# Mutating a minibinder against phosphoribosyl-AMP cyclohydrolase

The target, phosphoribosyl-AMP cyclohydrolase: MSEQSAPSPTPAAELSSDPASPLPQEIASALKRDSSGLVAAIVQQHDTNEVLMLGWMDDEALHRTMTSGRVTFYSRSRQEYWRKGDTSGHVQFVKSVALDCDGDALLIRVDQIGAACHTGTRTCFDGRDFTVVTGHRE

The starting 64-residue binder: GEEEEEEEEERRRREQRIVRELLRAAREYYRAEYPGGEGSERMREFLRTRREVAENFLRQIRNR

The two are predicted to dock like this:
Amino acid sequence: MSEQSAPSPTPAAELSSDPASPLPQEIASALKRDSSGLVAAIVQQHDTNEVLMLGWMDDEALHRTMTSGRVTFYSRSRQEYWRKGDTSGHVQFVKSVALDCDGDALLIRVDQIGAACHTGTRTCFDGRDFTVVTGHRE
Amino acid sequence: GEEEEEEEEERRRREQRIVRELLRAAREYYRAEYPGGEGSERMREFLRTRREVAENFLRQIRNR
Repeated sequence: MSEQSAPSPTPAAELSSDPASPLPQEIASALKRDSSGLVAAIVQQHDTNEVLMLGWMDDEALHRTMTSGRVTFYSRSRQEYWRKGDTSGHVQFVKSVALDCDGDALLIRVDQIGAACHTGTRTCFDGRDFTVVTGHRE
Repeated sequence: GEEEEEEEEERRRREQRIVRELLRAAREYYRAEYPGGEGSERMREFLRTRREVAENFLRQIRNR
């Protein structure tokens, strides 16, 4: 009766050249993520330049956003991805993706269908101004 | 000179590979969203715009 010998131990594993990021390395290496692995994503209407909302993306959310034509965010509170508009119908169609000069924020220019904010307003900033003293050019 | 031209060509090949990789993923998304739409004019336009997104992003990070 022969016993099957255990396989030889594998040498110390080589580090993967692509450790679990769905993004090509050149894109992944350009991102400066926060401590949770996220990059802020500023969403702007492509033709009016109004700022619609702020969301967060990890590598997977950015990959989906760049390849599907629709914006996908990562929700910290739900620990899940969400594709904008799946519930409300207020889809964000991607027109361009840009990275800021430090690599720590994305600008996603979109064609926003309907209201961007879950509260029903066009932008998440509508009606939420602080009172301020305004500056003026002299 | 010749060294700068060789580096530029290598970068172009690398970027073309990246764009092809992203477009493969884009095709997968399109097929899931629109079964039976392979080869359509709508699919070609979808892929063209996704190529533009990828190329513009690569151009931007190249200039950093």

Two binder helices face a site that includes the target's Pro22–Ala30 stretch, helical residues His63 and Met66–Ser68, and the Val94–Leu99 strand with the loop after it. All structures and outcomes here are computed predictions, untested by experiment.

Each candidate is compared with the baseline, the best design so far. Mutations are always in the binder.

## R17Q/A26L/F57Y

Problem: Binder Arg17 forms a salt bridge with target Glu26, Ala26 meets target Thr67, and Phe57 lies among target Ile27, Met66, Val97–Leu99 and Leu106. How does R17Q/A26L/F57Y fare?

Solution: The predicted effect is strongly negative, with no reliable placement. Lost charge, crowding at Thr67 or a hydroxyl in a hydrophobic patch could each be responsible.

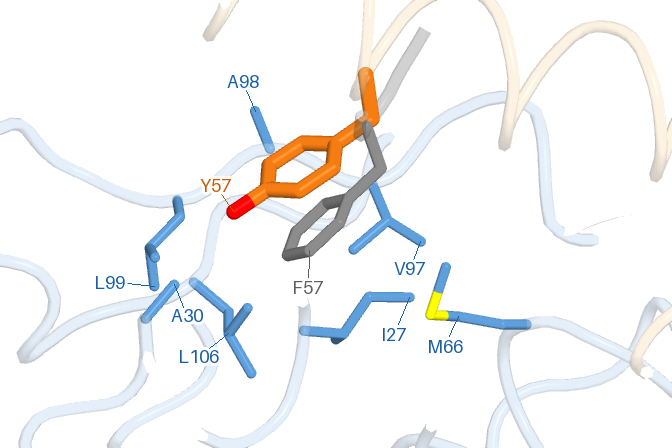
F57Y overlaid on the baseline pose near target Ile27, Met66 and Val97, with the old side chain gray, the new orange and the target blue. Here and below, any dashes link polar atoms that lie close in one sampled model; a bond that most other predictions lack is treated as absent in the text.

## R14K/A26D/Y29E

Problem: Binder Arg14 pairs with target Glu26, Ala26 touches Thr67, and Tyr29 rests against Arg64, Thr67 and Ser68. What does R14K/A26D/Y29E do?

Solution: It comes out far behind in the prediction, without a dependable pose. Lysine keeps the charge, so suspicion falls on the two carboxylates, which are costly to bury.

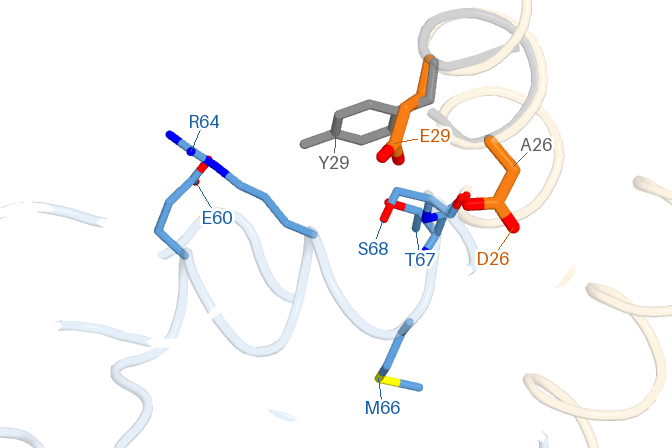
Y29E/A26D overlaid on the baseline pose near target Arg64, Thr67 and Ser68.

## A54I/N56S

Problem: Binder Ala54 grazes target Met66, and Asn56 has no lasting contact. Does A54I/N56S matter?

Solution: It is predicted to be helpful and becomes the baseline. Ile54 still only brushes Met66 and Ser56 has no stable partner, though binder Arg64 gains a hydrogen bond to the target's Cys101 backbone. The mutated residues' own contacts do not explain the gain.

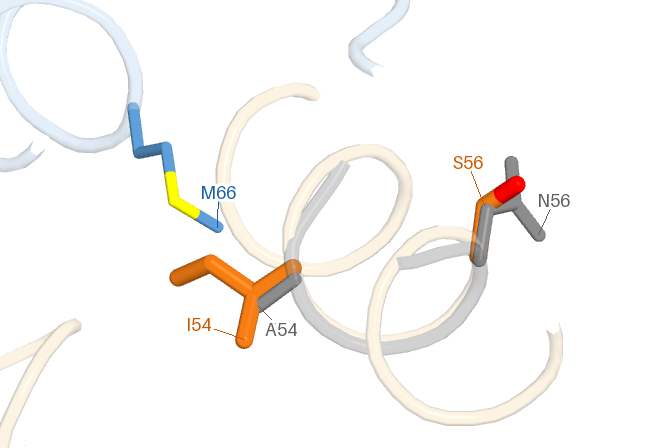
A54I/N56S beside target Met66.

## I18M/L22F/V53I

Problem: Binder Ile18 touches target Pro24 and Glu26, Leu22 meets Pro24 and Thr67, and Val53 skims Met66 and Val94–Val97. What follows from I18M/L22F/V53I?

Solution: The candidate is predicted to be very harmful, and its placement is uncertain. Longer or bulkier side chains may hold the helices off the target.

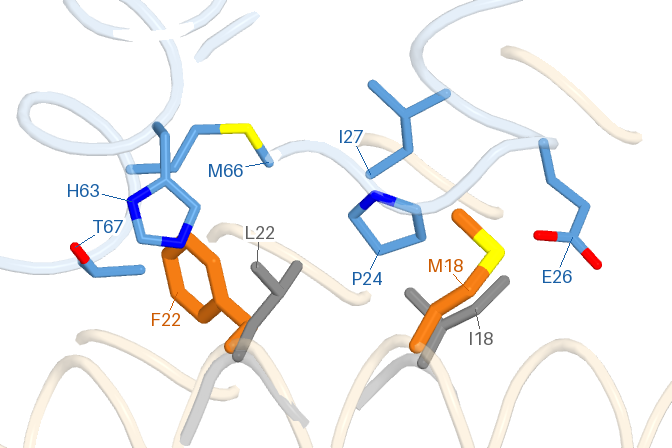
L22F/I18M overlaid on the baseline pose near target Pro24, Glu26 and Thr67.

## A25Y/Y29N/F57L

Problem: Binder Ala25 touches target Thr67, Tyr29 touches Ser68, and Phe57 occupies the patch around Ile27 and Val97. How does A25Y/Y29N/F57L compare?

Solution: The predicted effect is negative. Tyr25 adds contact with target His63 and Asn29 hydrogen-bonds to Thr67, while Leu57 stays in the patch but loses Leu99. The new bonds may not repay the lost aromatic surface, but no single mutation can be blamed.

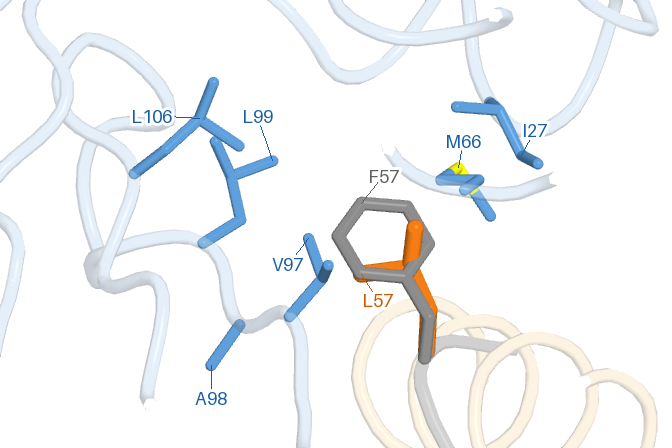
F57L among target Ile27, Met66, Val97 and Leu99.

## R14T/L22I/I54V

Problem: Binder Arg14 pairs with target Glu26, Leu22 spans Pro24 and Thr67, and Ile54 grazes Met66. What does R14T/L22I/I54V change?

Solution: It is predicted to be harmless but no improvement, so the baseline stays. Thr14 touches Glu26 without a salt bridge, Ile22 keeps only Pro24, and Val54 still skims Met66. Binder Arg50 gains a bond to the Met66 backbone, while Ile61 loses target Ile27. The salt bridge appears dispensable here.

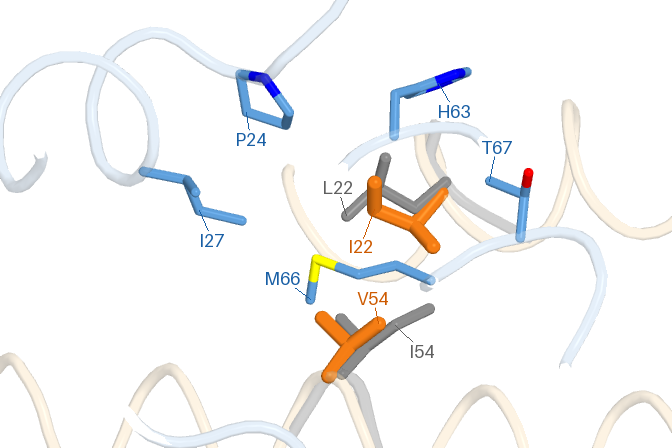
L22I/I54V near target Pro24, Met66 and Thr67.

## E21Q/E33A/L58E

Problem: Binder Glu21 brushes target Pro22 and Pro24, Glu33 forms a salt bridge with Arg83, and Leu58 leans on Ile27. Where does E21Q/E33A/L58E land?

Solution: Far behind in the prediction, with no trustworthy pose. Removing a charge pair and putting a carboxylate beside hydrophobic Ile27 are both plausible causes.

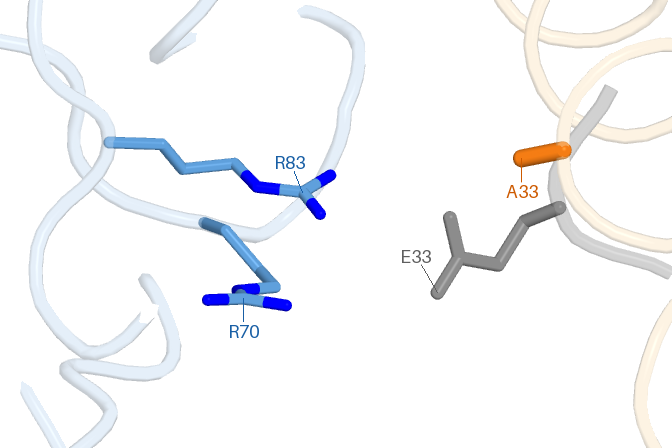
E33A overlaid on the baseline pose near target Arg70 and Arg83.

## Q60R/I61L/R64V

Problem: Binder Gln60 hydrogen-bonds to the target backbone at Leu99, and Arg64 at Ala30 and Cys101. Ile61 touches target Ile27, Ala30 and Leu99. What is the effect of Q60R/I61L/R64V?

Solution: It is predicted to be harmful. Arg60 rests against Ala98, Leu61 keeps only Ile27, and Val64, which has no polar side chain, merely touches Cys101. Losing the hydrogen bonds and some packing probably loosens this end.

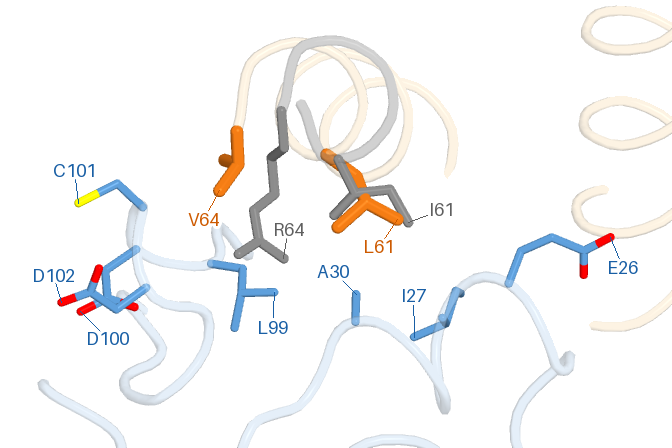
R64V/I61L near target Ile27, Ala30 and Cys101.

## E21P/L22Y

Problem: Binder Glu21 skims target Pro22 and Pro24, while Leu22 meets Pro24 and Thr67. How does E21P/L22Y fare?

Solution: The predicted effect is sharply negative, and the pose is unreliable. Proline disrupts helical hydrogen bonding, and tyrosine, like phenylalanine earlier, may be too large for position 22.

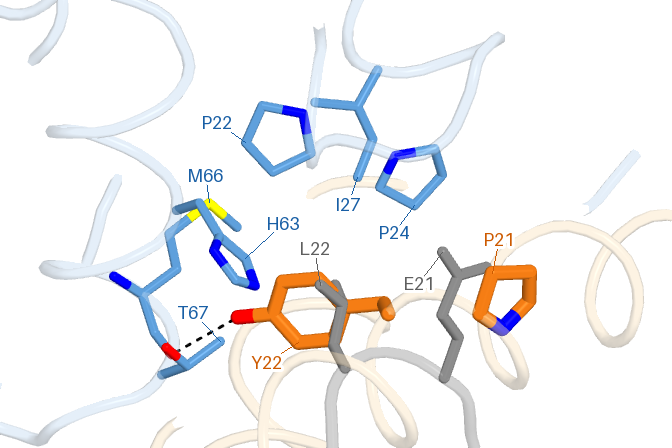
L22Y/E21P near target Pro22, Pro24 and Thr67.

## I18L/Y29F

Problem: Binder Ile18 contacts target Pro24 and Glu26, and Tyr29 contacts Ser68. What comes of I18L/Y29F?

Solution: The candidate falls far behind in the prediction and finds no convincing placement. Position 18 may need a β-branched side chain, one that forks next to the backbone, or Tyr29 may need its hydroxyl. The contacts settle neither possibility.

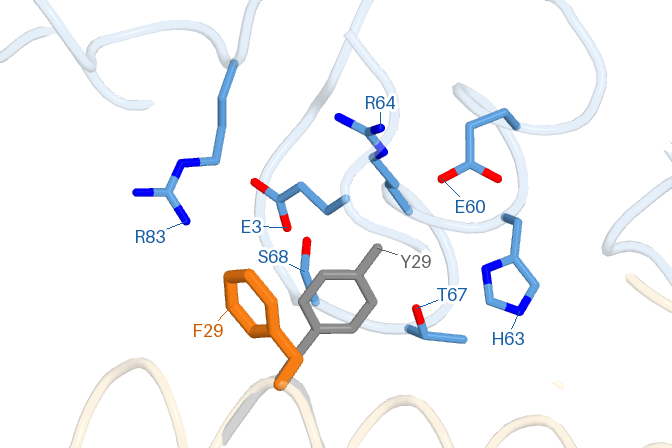
Y29F overlaid on the baseline pose near target Thr67, Ser68 and Arg83.

## I18V/E21R/A25D

Problem: Binder Ile18 touches target Pro24 and Glu26, Glu21 grazes Pro22 and Pro24, and Ala25 meets Thr67. What does I18V/E21R/A25D do?

Solution: The predicted effect is positive, and it becomes the baseline. Val18 keeps both contacts. Arg21 lies against Pro24 and hydrogen-bonds to the Pro22 backbone, while Asp25 bonds to target His63. Binder Phe57 also regains target Leu106. Arginine can donate to a backbone carbonyl and aspartate can accept from histidine, so the new bonds plausibly contribute.

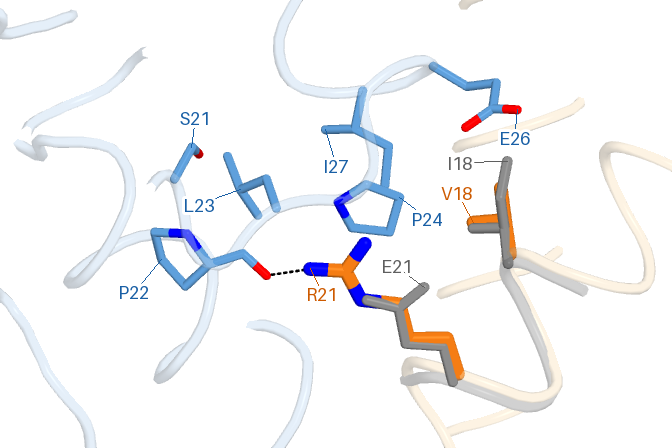
I18V/E21R near target Pro22, Pro24 and Glu26.

## Y30F/F57L/Q60S

Problem: Binder Tyr30 has no lasting target contact, Phe57 fills the hydrophobic patch, and Gln60 touches target Ala98 and bonds to the Leu99 backbone. How does Y30F/F57L/Q60S compare?

Solution: It comes out ahead in the prediction and is carried forward. Phe30 still has no partner, and Ser60 keeps the Leu99 bond. Leu57 gives up target Leu99 and Leu106, but its backbone now bonds to that of Val97, as does binder Ser56. Binder Val53 and Ile54 settle against Val97 and Met66, although Leu22, Leu58 and Ile61 each lose a contact.

Smaller side chains may let the helix approach the strand. F57L also appeared in a losing candidate, so its companions or the altered baseline evidently matter.

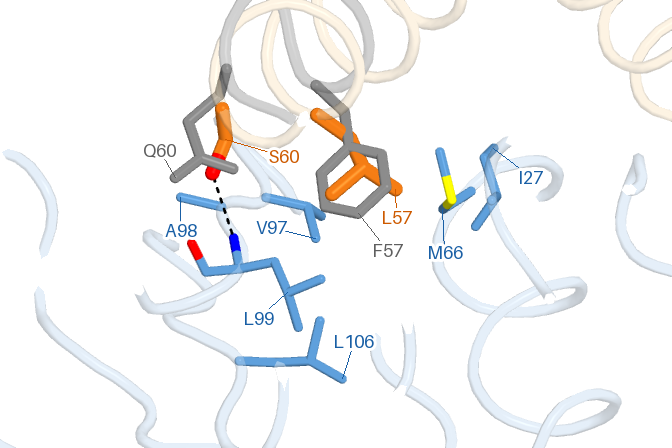
F57L/Q60S beside target Val97, Ala98 and Leu99.

## R50M/R59E/R64Q

Problem: Binder Arg50 lies against target Thr67 and Gly69, Arg59 has no stable contact, and Arg64 touches Cys101 and bonds to the Ala30 backbone. Does R50M/R59E/R64Q matter?

Solution: The predicted effect is neutral, leaving the baseline in place. Met50 keeps both contacts, Glu59 has no partner, and Gln64 bonds to the target's Asp100 backbone instead. Binder Leu22 and Asp25 pick up Thr67. Reach at 50 and hydrogen bonding at 64 seem more important than charge.

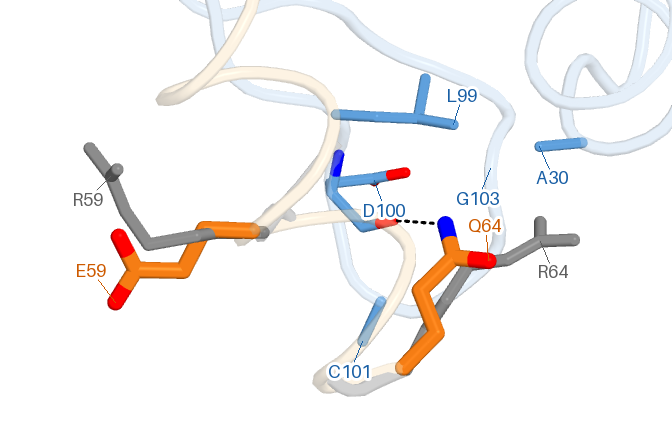
R64Q/R59E near target Ala30, Asp100 and Cys101, with the old binder overlaid on the new pose.

## S56Q/L57I/R64Y

Problem: Binder Ser56 and Leu57 bond to the target's Val97 backbone, Leu57 also sits in the hydrophobic patch, and Arg64 bonds to Ala30. What follows from S56Q/L57I/R64Y?

Solution: It is predicted to be very harmful. All these bonds disappear. Gln56 only skims the strand, Ile57 loses target Ala98, and Tyr64 just touches Cys101. Binder Arg50 gains Ser68, but Ile54 leaves Met66. Extra length at 56 or β-branching at 57 may push the helix away.

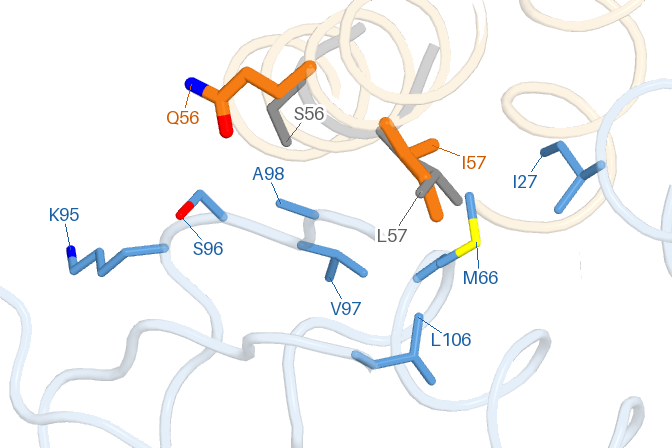
L57I/S56Q near target Met66, Ser96 and Val97.

## A26L/I54L

Problem: Binder Ala26 meets target Thr67, and Ile54 meets Met66. How does A26L/I54L fare?

Solution: The prediction puts it far behind, with no credible pose. Each candidate that enlarges Ala26 has lost badly, suggesting little room beside Thr67. Position 54 might also favor β-branched isoleucine or valine over leucine.

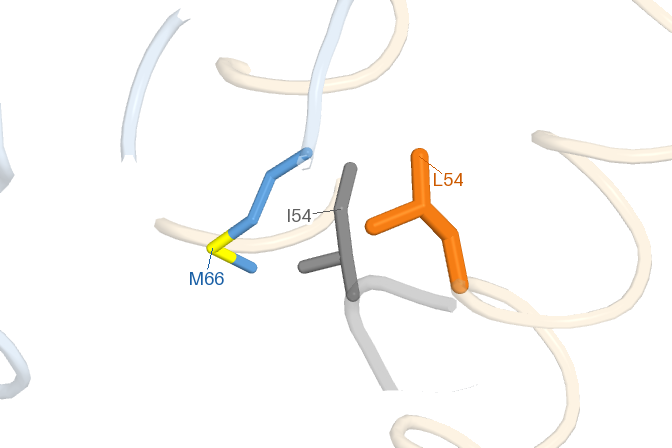
I54L overlaid on the baseline pose beside target Met66.

## R21M/L22T/R50S

Problem: Binder Arg21 bonds to the target's Pro22 backbone, Arg21 and Leu22 touch Pro24, and Arg50 reaches Thr67 and Gly69. What does R21M/L22T/R50S change?

Solution: The predicted effect is strongly negative. Met21 keeps Pro24 but loses the bond, Thr22 makes only glancing contacts, and Ser50 loses its hold on the target. Threonine and serine are probably too short to fill these spaces.

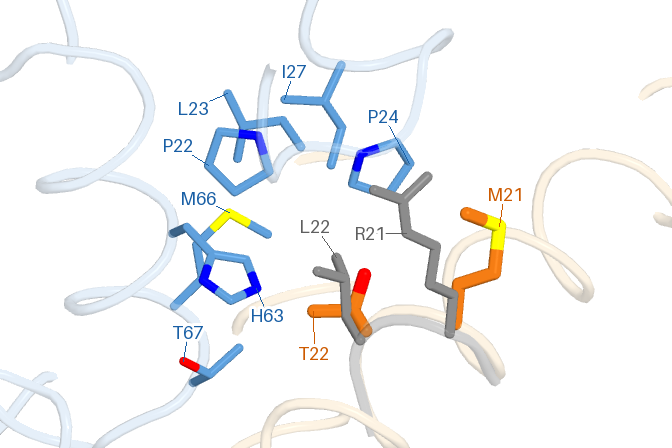
L22T/R21M near target Pro22, Pro24 and Thr67.

## L22I/D25E/F46H

Problem: Binder Leu22 touches target Pro24, Asp25 bonds to His63, and Phe46 rests against Ser68. Where does L22I/D25E/F46H land?

Solution: It comes out behind in the prediction. Those contacts all survive, and binder His46 and Arg50 add bonds to the target backbone at Thr67 and Met66. However, binder Ser56 loses its bond to Val97, perhaps through a shift of the helix. The contacts explain this result only partly.

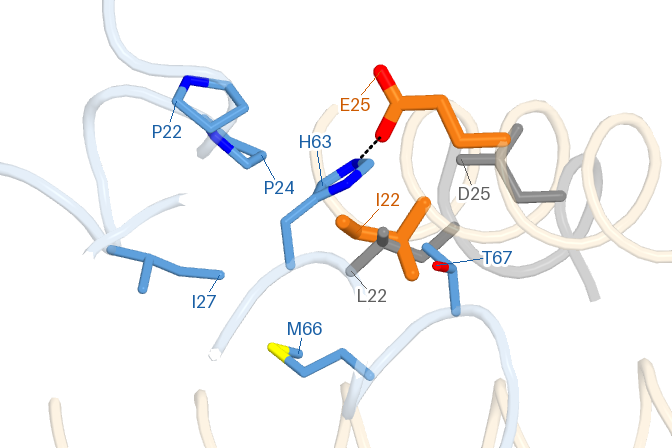
L22I/D25E near target Pro24 and His63.

## A26Q/L57A/I61F

Problem: Binder Ala26 touches target Thr67, Leu57 occupies the patch and bonds to Val97, and Ile61 meets Ile27 and Ala30. What comes of A26Q/L57A/I61F?

Solution: It is predicted to be severely harmful, and no pose can be trusted. Alanine probably leaves the patch underfilled, while glutamine and phenylalanine may crowd their sites.

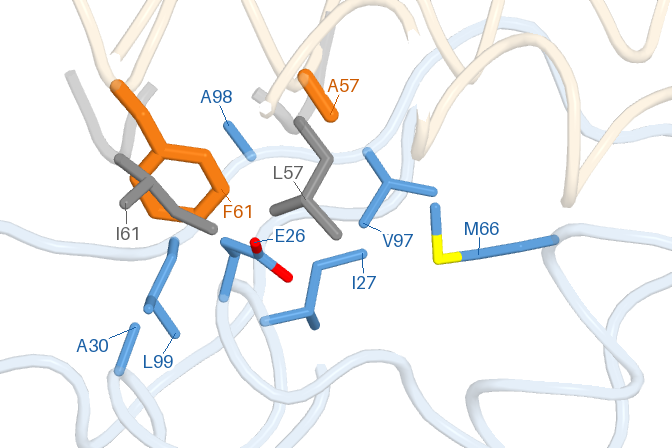
L57A/I61F overlaid on the baseline pose near target Ile27, Ala30 and Val97.

## What this target wants from a binder

The best design carries A54I/N56S, I18V/E21R/A25D and Y30F/F57L/Q60S. It comes out far ahead of the start in the prediction, with a confidently modelled interface.

Its sequence: GEEEEEEEEERRRREQRVVRRLLRDAREYFRAEYPGGEGSERMREFLRTRREVIESLLRSIRNR

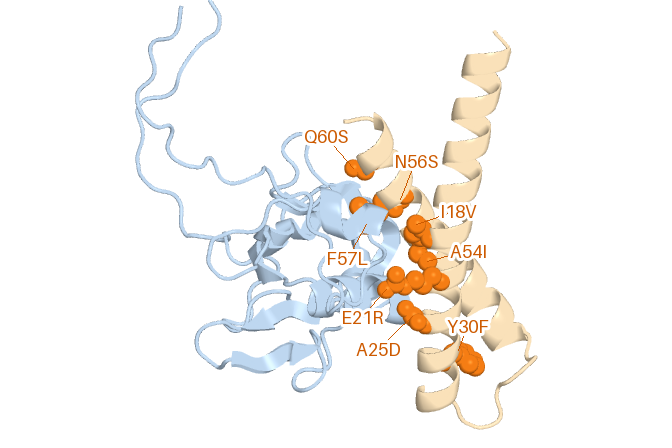
The final complex, with the target pale blue, the binder pale orange and side chains that differ from the start as orange spheres.

Mutations always came in groups, so preferences at individual positions are inferences.

On the binder's first helix, the predictions favor β-branched Val18 and medium-sized, aliphatic Leu22 against target Pro24. Arg21 supplies a hydrogen bond to the target's Pro22 backbone, and Asp25 one to His63. They also favor keeping small Ala26 beside target Thr67, and Tyr29, which finally touches Ser68 and hydrogen-bonds to Arg83.

On the second helix, they favor hydrophobic Val53, Ile54, Leu57 and Ile61 over the target's Ile27, Ala30, Met66 and Val97 surface. Small, polar Ser56 and Ser60 bond to the exposed backbone of the target strand. Binder position 50 suits a long side chain, and 64 a flexible hydrogen-bond donor.

The predictions argue against anything larger than alanine at binder position 26, aromatic or small polar residues at 22, replacing Tyr29, and proline within the helix. They also discourage underfilling position 57 or adding bulk that keeps the second helix from the target strand.